Client: The target is a DUF3622 domain-containing protein from Oceanospirillaceae, possibly just one domain of it: MAKGKKYDYQVIAEGETWSVKILRQASARKIVVSKRQDGFATEDEAKAWGEAELKQFMEQQKERNKRKADRREERIEAEAQAQARHEEAQARWEESRNESGHDE

The starting minibinder is: SEEEDEELGEAIFSIISEMKESFEENPNYSISDLKELISLMDFLEELIDELPFEIAEKLEEEMEEMEELLYSRYIELLQ

Here is the predicted structure of the unmutated complex.
Amino acid sequence: MAKGKKYDYQVIAEGETWSVKILRQASARKIVVSKRQDGFATEDEAKAWGEAELKQFMEQQKERNKRKADRREERIEAEAQAQARHEEAQARWEESRNESGHDE
Amino acid sequence: SEEEDEELGEAIFSIISEMKESFEENPNYSISDLKELISLMDFLEELIDELPFEIAEKLEEEMEEMEELLYSRYIELLQ
């Protein structure tokens, strides 16, 4: 894997065929093989697959990260709305007491 | 190794499954307890990040289900 890359692919000769691994730098010390495809007849076919699959994999990761960020934002918004609804209900109760007097 | 990755994936899946069963059986948790469980899910997400794609995808689907249950209850208690 090239230095500084989060994602890369690797083509491996396996006798009469070629294999491709899609790599992800999971941490400073660990590279994870995220996907693997075996059985390519030529190195050029393996490289072509590796380039295309890497682009798709990177886009998939970007979409997953965006979904996670969107869910976090939705949760923050829901929490804020819950607190606002509580405060609004409290204000209405106080206003009702002041307008109609005490009938508790 | 592949074997270690599979073992970790199975352990995480078991933790999430047990948590879901416990929550469905007795959902009477405090706000503080729910925050702790949500934090545990965040930690499990960090572990999942070190797993191969196919294992991670399956685990993330289970985690999303559990997180929704926990957070939905948490929001109910805030109101």

Where does it sit?

Consultant: Across the target's strands, around Arg24 and Lys30 to Lys35, and along a helix bearing Arg64, Lys68, Arg71 and Arg75. Binder carboxylates meet this positive surface, while the binder's C-terminal end rests on target Ala78, Glu79 and Ala82. All structures and binding changes here are computed, not measured.

Client: Is this binder improved by glutamate 67 to phenylalanine with isoleucine 75 to leucine?

Consultant: It appears not; predicted binding worsens. Phe67 cannot keep the salt bridge to target Arg75, and Leu75 touches target Ala78 but no longer Glu79. Binder Gln79 also loses its contacts. The starting design remains the parent sequence.

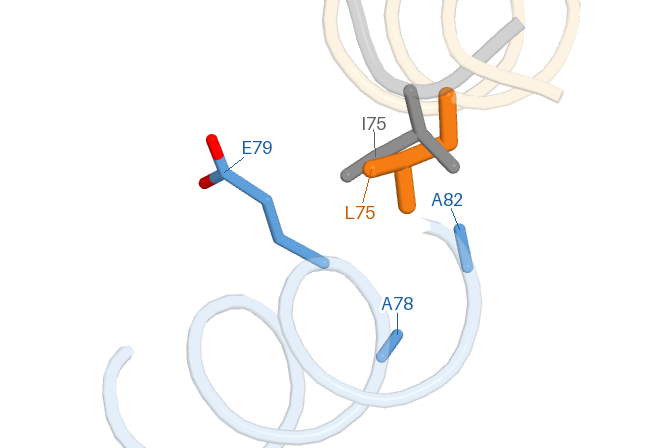
Isoleucine 75 to leucine near target Ala78, Glu79 and Ala82, with the old side chain gray, the new orange and target residues blue. Each close-up shows one of several predicted models, with close polar atoms joined by dashes; the discussion ignores those that don't recur across predictions.

Client: Does glutamate 57 to histidine, with tyrosine 74 to leucine, weaken binding?

Consultant: Yes, sharply, in the prediction. In the parent sequence, Glu57 pairs with target Arg64 and Tyr74 hydrogen-bonds to target Glu79. Removing the charge and the hydroxyl may both matter, but the mutant has no reliable pose to inspect.

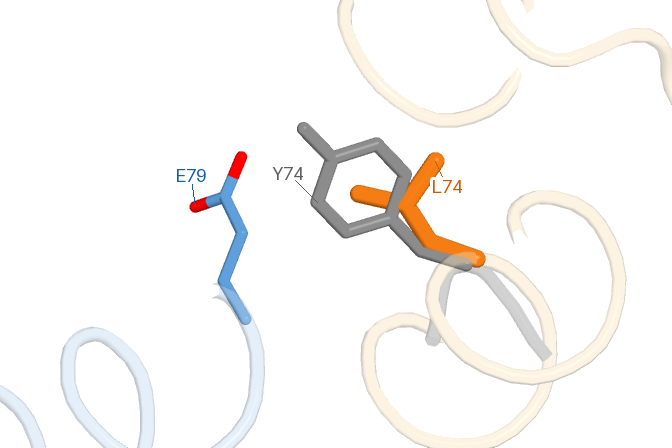
Tyrosine 74 to leucine, overlaid on the parent pose, beside target Glu79.

Client: Say whether proline 52 to tyrosine, with tyrosine 74 to histidine, raises binding.

Consultant: It doesn't; modelled binding falls steeply. Pro52, in a binder loop, normally rests on target Val32. Again the placement is uncertain, and both such mutants replace Tyr74, which suggests, without proving, that its reach to target Glu79 matters.

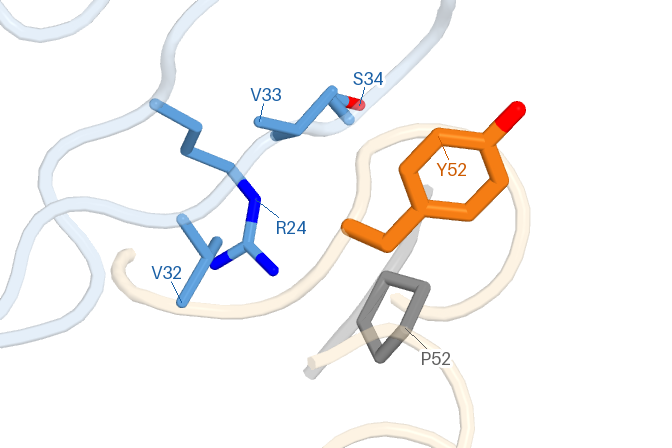
Proline 52 to tyrosine near target Arg24, Val32, Val33 and Ser34.

Client: What is the expected affinity change for serine 22 to alanine with glutamate 24 to lysine?

Consultant: None to speak of is predicted. Neither position, in the binder's first helix, holds the target before or after, which probably explains why even a charge reversal passes. The parent sequence stays.

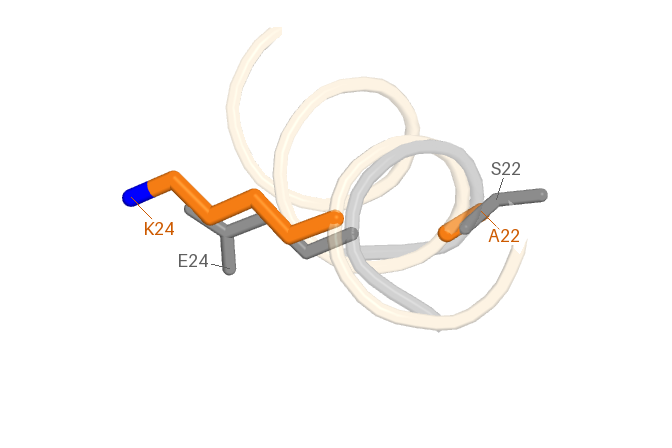
Serine 22 to alanine and glutamate 24 to lysine, old binder overlaid on the new pose, with no target residue close enough to draw.

Client: What would you anticipate from leucine 8 to glutamate with glutamate 68 to aspartate?

Consultant: A predicted improvement. Glu68 only grazes target Arg75, whereas the shorter Asp68 forms a salt bridge with target Arg71, as binder Glu67 now does too. Position 8 makes no lasting contact either way, though extra negative charge may suit this site. Some strand contacts go, but both edits enter the parent sequence.

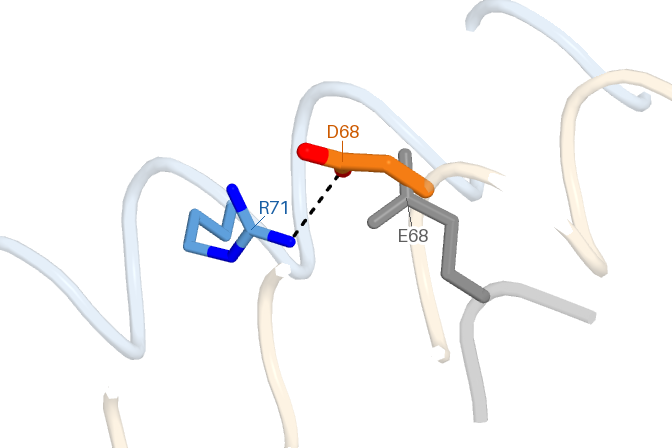
Glutamate 68 to aspartate beside target Arg71.

Client: Is the binder improved by glutamate 50 to phenylalanine with proline 52 to phenylalanine?

Consultant: It appears not; predicted binding hardly changes. Phe50 trades a salt bridge with target Lys30 for packing against Ala26, Lys30 and Val32. Phe52 covers target Ser34 to Arg36, where proline made little contact. The added packing may merely offset the lost charge pair, and neither edit is kept.

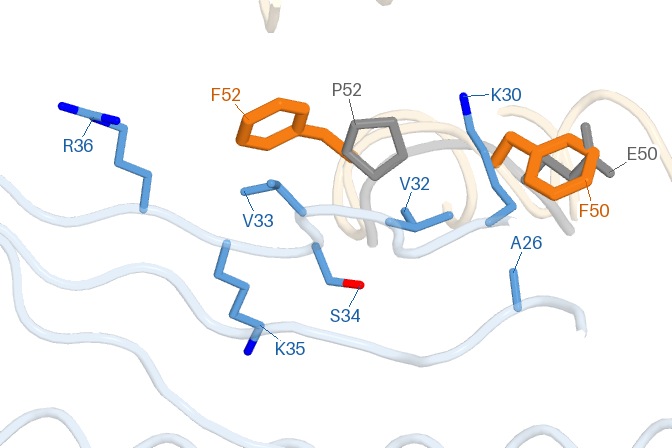
Glutamate 50 and proline 52, each to phenylalanine, near target Ala26, Lys30 and Val32 to Arg36.

Client: Does glutamate 60 to threonine, with tyrosine 71 to threonine, weaken binding?

Consultant: No, modelled binding looks unaffected. Thr60 loses the salt bridge to target Arg64, but Thr71 keeps tyrosine's packing on target Arg75, adds a hydrogen bond to it and touches target Arg71. These may balance. The parent sequence stands.

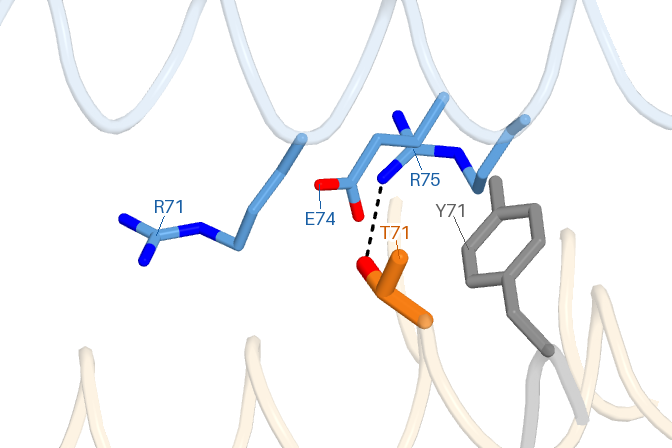
Tyrosine 71 to threonine near target Arg71, Glu74 and Arg75.

Client: Say whether leucine 51 to phenylalanine, with phenylalanine 53 to glutamate, raises binding.

Consultant: It does, by prediction. At the start of the binder's third helix, Glu53 keeps the backbone hydrogen bond to target Ser34 and the packing on Lys35 and Phe57. Its carboxylate adds salt bridges to target Arg24 and Arg64 and a hydrogen bond to Gln61. Phe51, like leucine, only skims the target, while binder Glu2 newly engages target Lys21, Val33 and Arg36. Both edits join the parent sequence, with the credit unassigned.

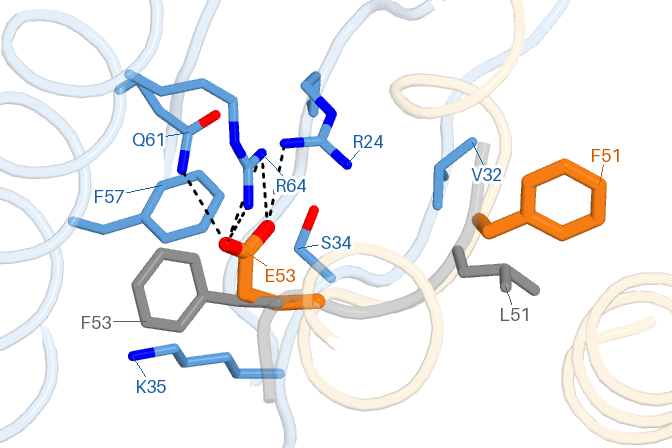
Phenylalanine 53 to glutamate and leucine 51 to phenylalanine near target Arg24, Ser34, Phe57 and Arg64.

Client: What affinity change is expected for glutamate 45 to arginine with glutamate 60 to arginine?

Consultant: A large predicted decrease. Glu45 lies against target Lys68, and Glu60 pairs with target Arg64 and Arg67. Arginines there would face like charges, so repulsion is plausible, though no dependable pose emerges.

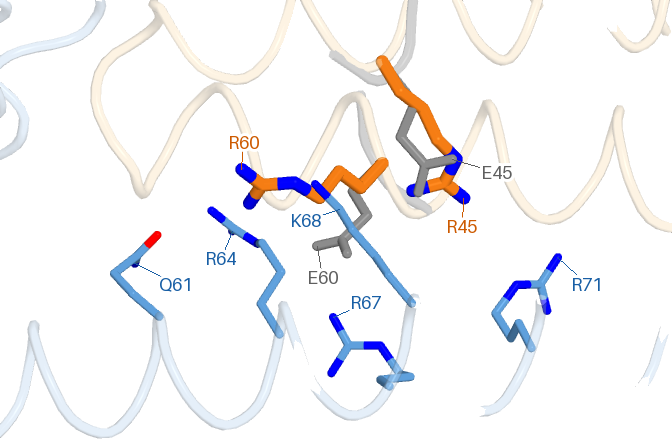
Glutamates 60 and 45 to arginine, overlaid on the parent pose, near target Arg64, Arg67 and Lys68.

Client: If you tried glutamate 53 to aspartate with isoleucine 75 to serine, what would you anticipate?

Consultant: A steep decline in computed binding. Asp53 keeps target Arg24 but loses Arg64, Gln61 and Phe57, perhaps for lack of reach. Small, polar Ser75 gives up isoleucine's packing on target Ala78, Glu79 and Ala82. The binder shifts, and its Glu2 lets go.

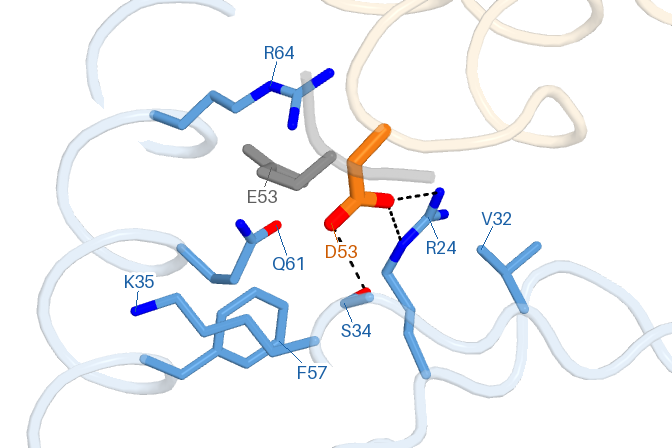
Glutamate 53 to aspartate near target Arg24, Ser34, Phe57, Gln61 and Arg64.

Client: Is the binder improved by proline 52 to valine with glutamate 60 to glutamine?

Consultant: It appears not; predicted binding is far worse. Val52 gains packing on target Arg24, but neutral Gln60 only leans on target Arg64, without salt bridges, and binder Glu2 detaches. Threonine at 60 is tolerated in an earlier parent sequence, so lost charge may not be the whole explanation.

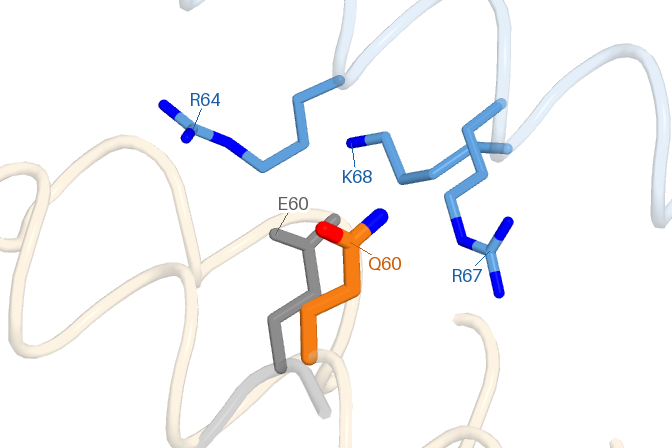
Glutamate 60 to glutamine near target Arg64, Arg67 and Lys68.

Client: Does glutamate 2 to leucine, with glutamate 60 to alanine, weaken binding?

Consultant: Yes, the model says it does. Leu2 still touches target Val33 but cannot pair with Lys21 or Arg36, and Ala60 loses hold of target Arg64 and Arg67. Stripping charge from separate patches probably accounts for it.

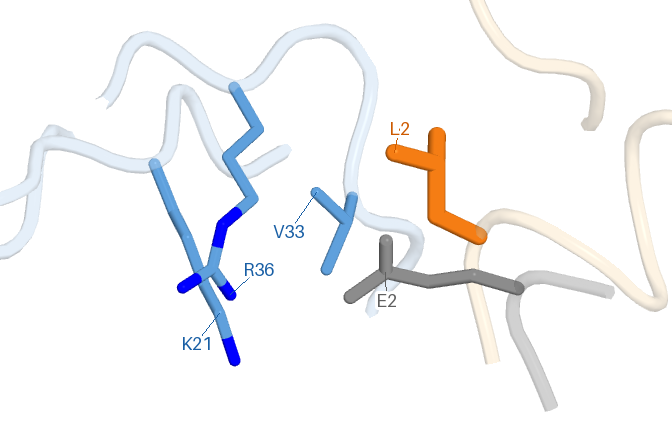
Glutamate 2 to leucine near target Lys21, Val33 and Arg36.

Client: Say whether glutamate 53 to phenylalanine, with glutamate 67 to phenylalanine, raises binding.

Consultant: It doesn't; predicted binding is flat. Both positions lose their salt bridges, yet Phe53 keeps the backbone bond to target Ser34 and packs against Phe57, while Phe67 lies on target Arg75. Binder Glu45 picks up target Arg72 and Arg75, possibly compensating. Glu53 thus looks replaceable here, though the parent sequence retains it.

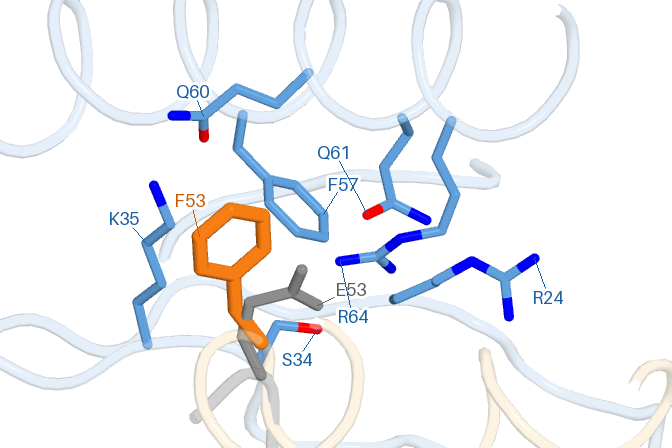
Glutamate 53 to phenylalanine near target Arg24, Ser34, Lys35, Phe57 and Arg64.

Client: What is the expected affinity change for glutamate 2 to lysine with glutamate 45 to leucine?

Consultant: A predicted decrease. Lys2 brings positive charge toward target Lys21 and Arg36, forfeiting those salt bridges, and Leu45 scarcely reaches target Lys68. Both edits remove acids facing basic residues, so either could be responsible.

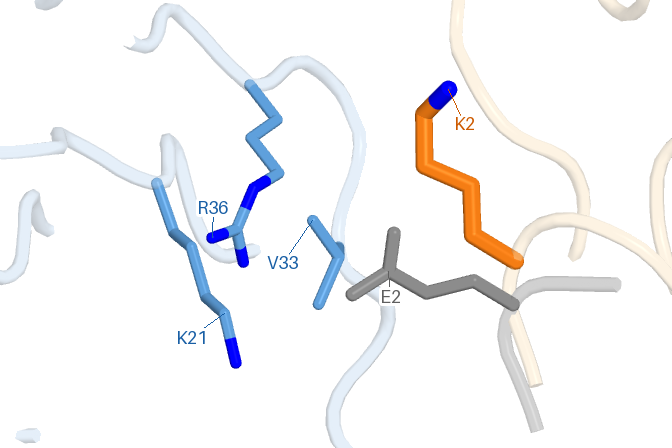
Glutamate 2 to lysine near target Lys21, Val33 and Arg36.

Client: What would you anticipate from alanine 56 to tryptophan with glutamate 64 to tryptophan?

Consultant: A large modelled decline. Trp56 packs against target Arg64, which alanine hardly reaches, and Trp64 against target Arg67, Lys68 and Arg71. But the salt bridge from binder Glu64 to target Arg67 goes, along with the contacts of binder Glu2. Bulk seems a poor substitute for charge here.

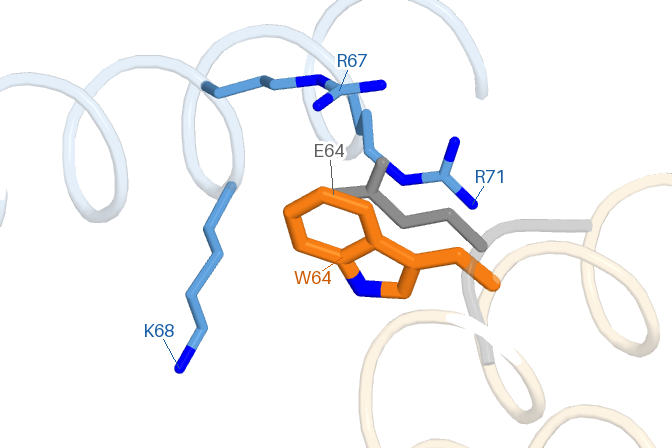
Glutamate 64 to tryptophan near target Arg67, Lys68 and Arg71.

Client: Is the binder improved by glutamate 67 to methionine with leucine 78 to valine?

Consultant: It appears not; the prediction barely moves. Met67 loses the salt bridges to target Arg71 and Arg75 but still packs on the latter. Val78 leaves target Glu79, keeps Ala82 and adds a backbone hydrogen bond to His86. The retained packing may suffice. Neither edit is carried forward.

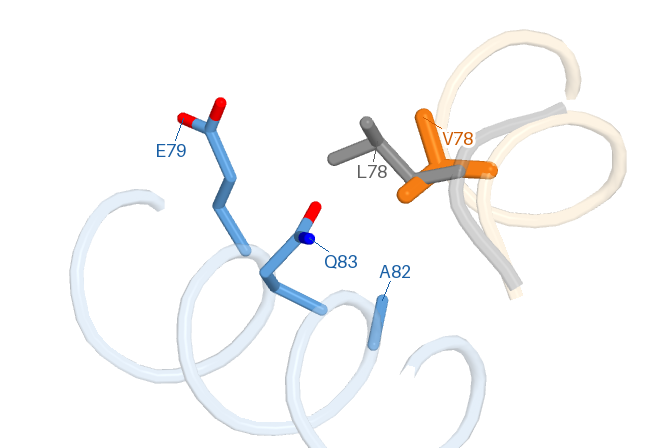
Leucine 78 to valine near target Glu79, Ala82 and Gln83.

Client: Does glutamate 67 to aspartate, with glutamine 79 to arginine, weaken binding?

Consultant: Yes, it is predicted to. Asp67 holds target Arg75 but loses Arg71. Binder Arg79 gives up glutamine's packing on target Ala82 and hydrogen bond to Arg85, whose charge may repel it. Since position 67 tolerates uncharged residues in other mutants, I suspect the arginine.

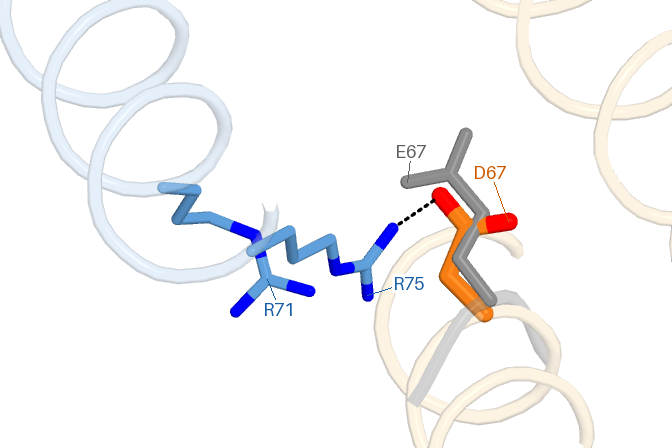
Glutamate 67 to aspartate near target Arg71 and Arg75.

Client: Say whether glutamate 36 to lysine, with leucine 78 to alanine, raises binding.

Consultant: It doesn't; computed binding drops greatly. Ala78 abandons leucine's packing on target Glu79 and Ala82 for contacts with Gln81 and Arg85, and binder Glu2 disengages. Binder position 36 has no stable contact either way, though lysine makes the binder less negative. The local contacts don't fully explain so large a fall.

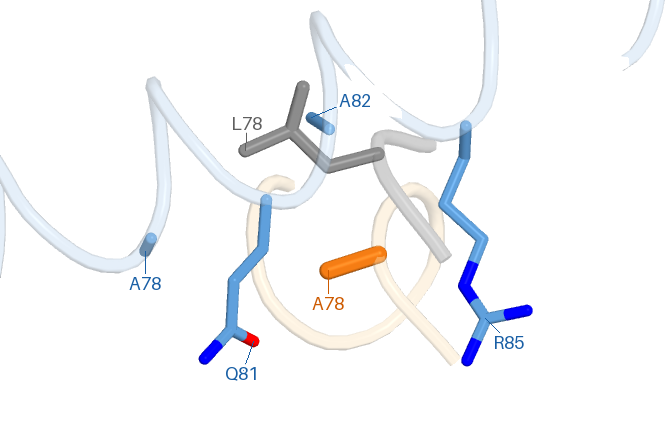
Leucine 78 to alanine, old binder overlaid on the new pose, near target Ala78, Gln81, Ala82 and Arg85.

Client: Which design comes out best overall?

Consultant: The one carrying leucine 8 to glutamate, leucine 51 to phenylalanine, phenylalanine 53 to glutamate and glutamate 68 to aspartate. It is predicted to bind far better than the start, with a confidently modelled interface: SEEEDEEEGEAIFSIISEMKESFEENPNYSISDLKELISLMDFLEELIDEFPEEIAEKLEEEMEEMEDLLYSRYIELLQ

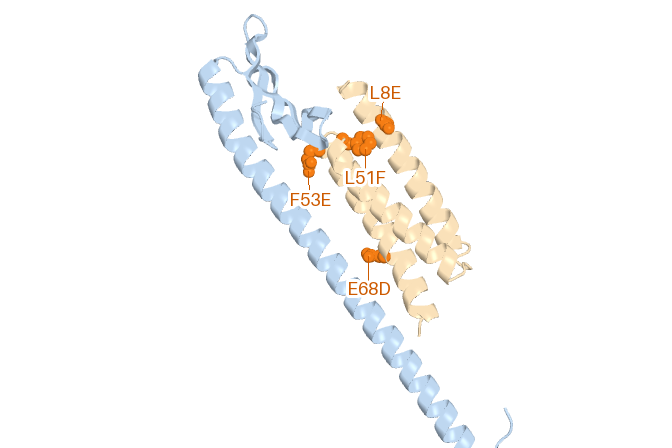
The whole final complex, target pale blue and binder pale orange, with side chains that differ from the start as orange spheres.

Client: What does this target want from a binder?

Consultant: The predictions favor an acidic face, though paired edits leave individual roles inferred. Binder Glu60, Glu64 and Asp68 follow target Arg64, Arg67 and Arg71, while binder Glu2 holds target Lys21 and Arg36, a grip missing from several of the poorest mutants. Position 53 suits glutamate or phenylalanine, both of which bond to the backbone of target Ser34 and reach Phe57. Position 67 can do without its charge when it still packs on target Arg75.

At the binder's C-terminal end, they favor Tyr74 hydrogen-bonding to target Glu79, branched hydrophobic side chains at 75 and 78 over target Ala78 to Ala82, and Gln79 facing target Arg85. They disfavor positive charge at binder positions 2, 45, 60 and 79, tryptophans together at 56 and 64, and shrinking 75 or 78 to serine or alanine.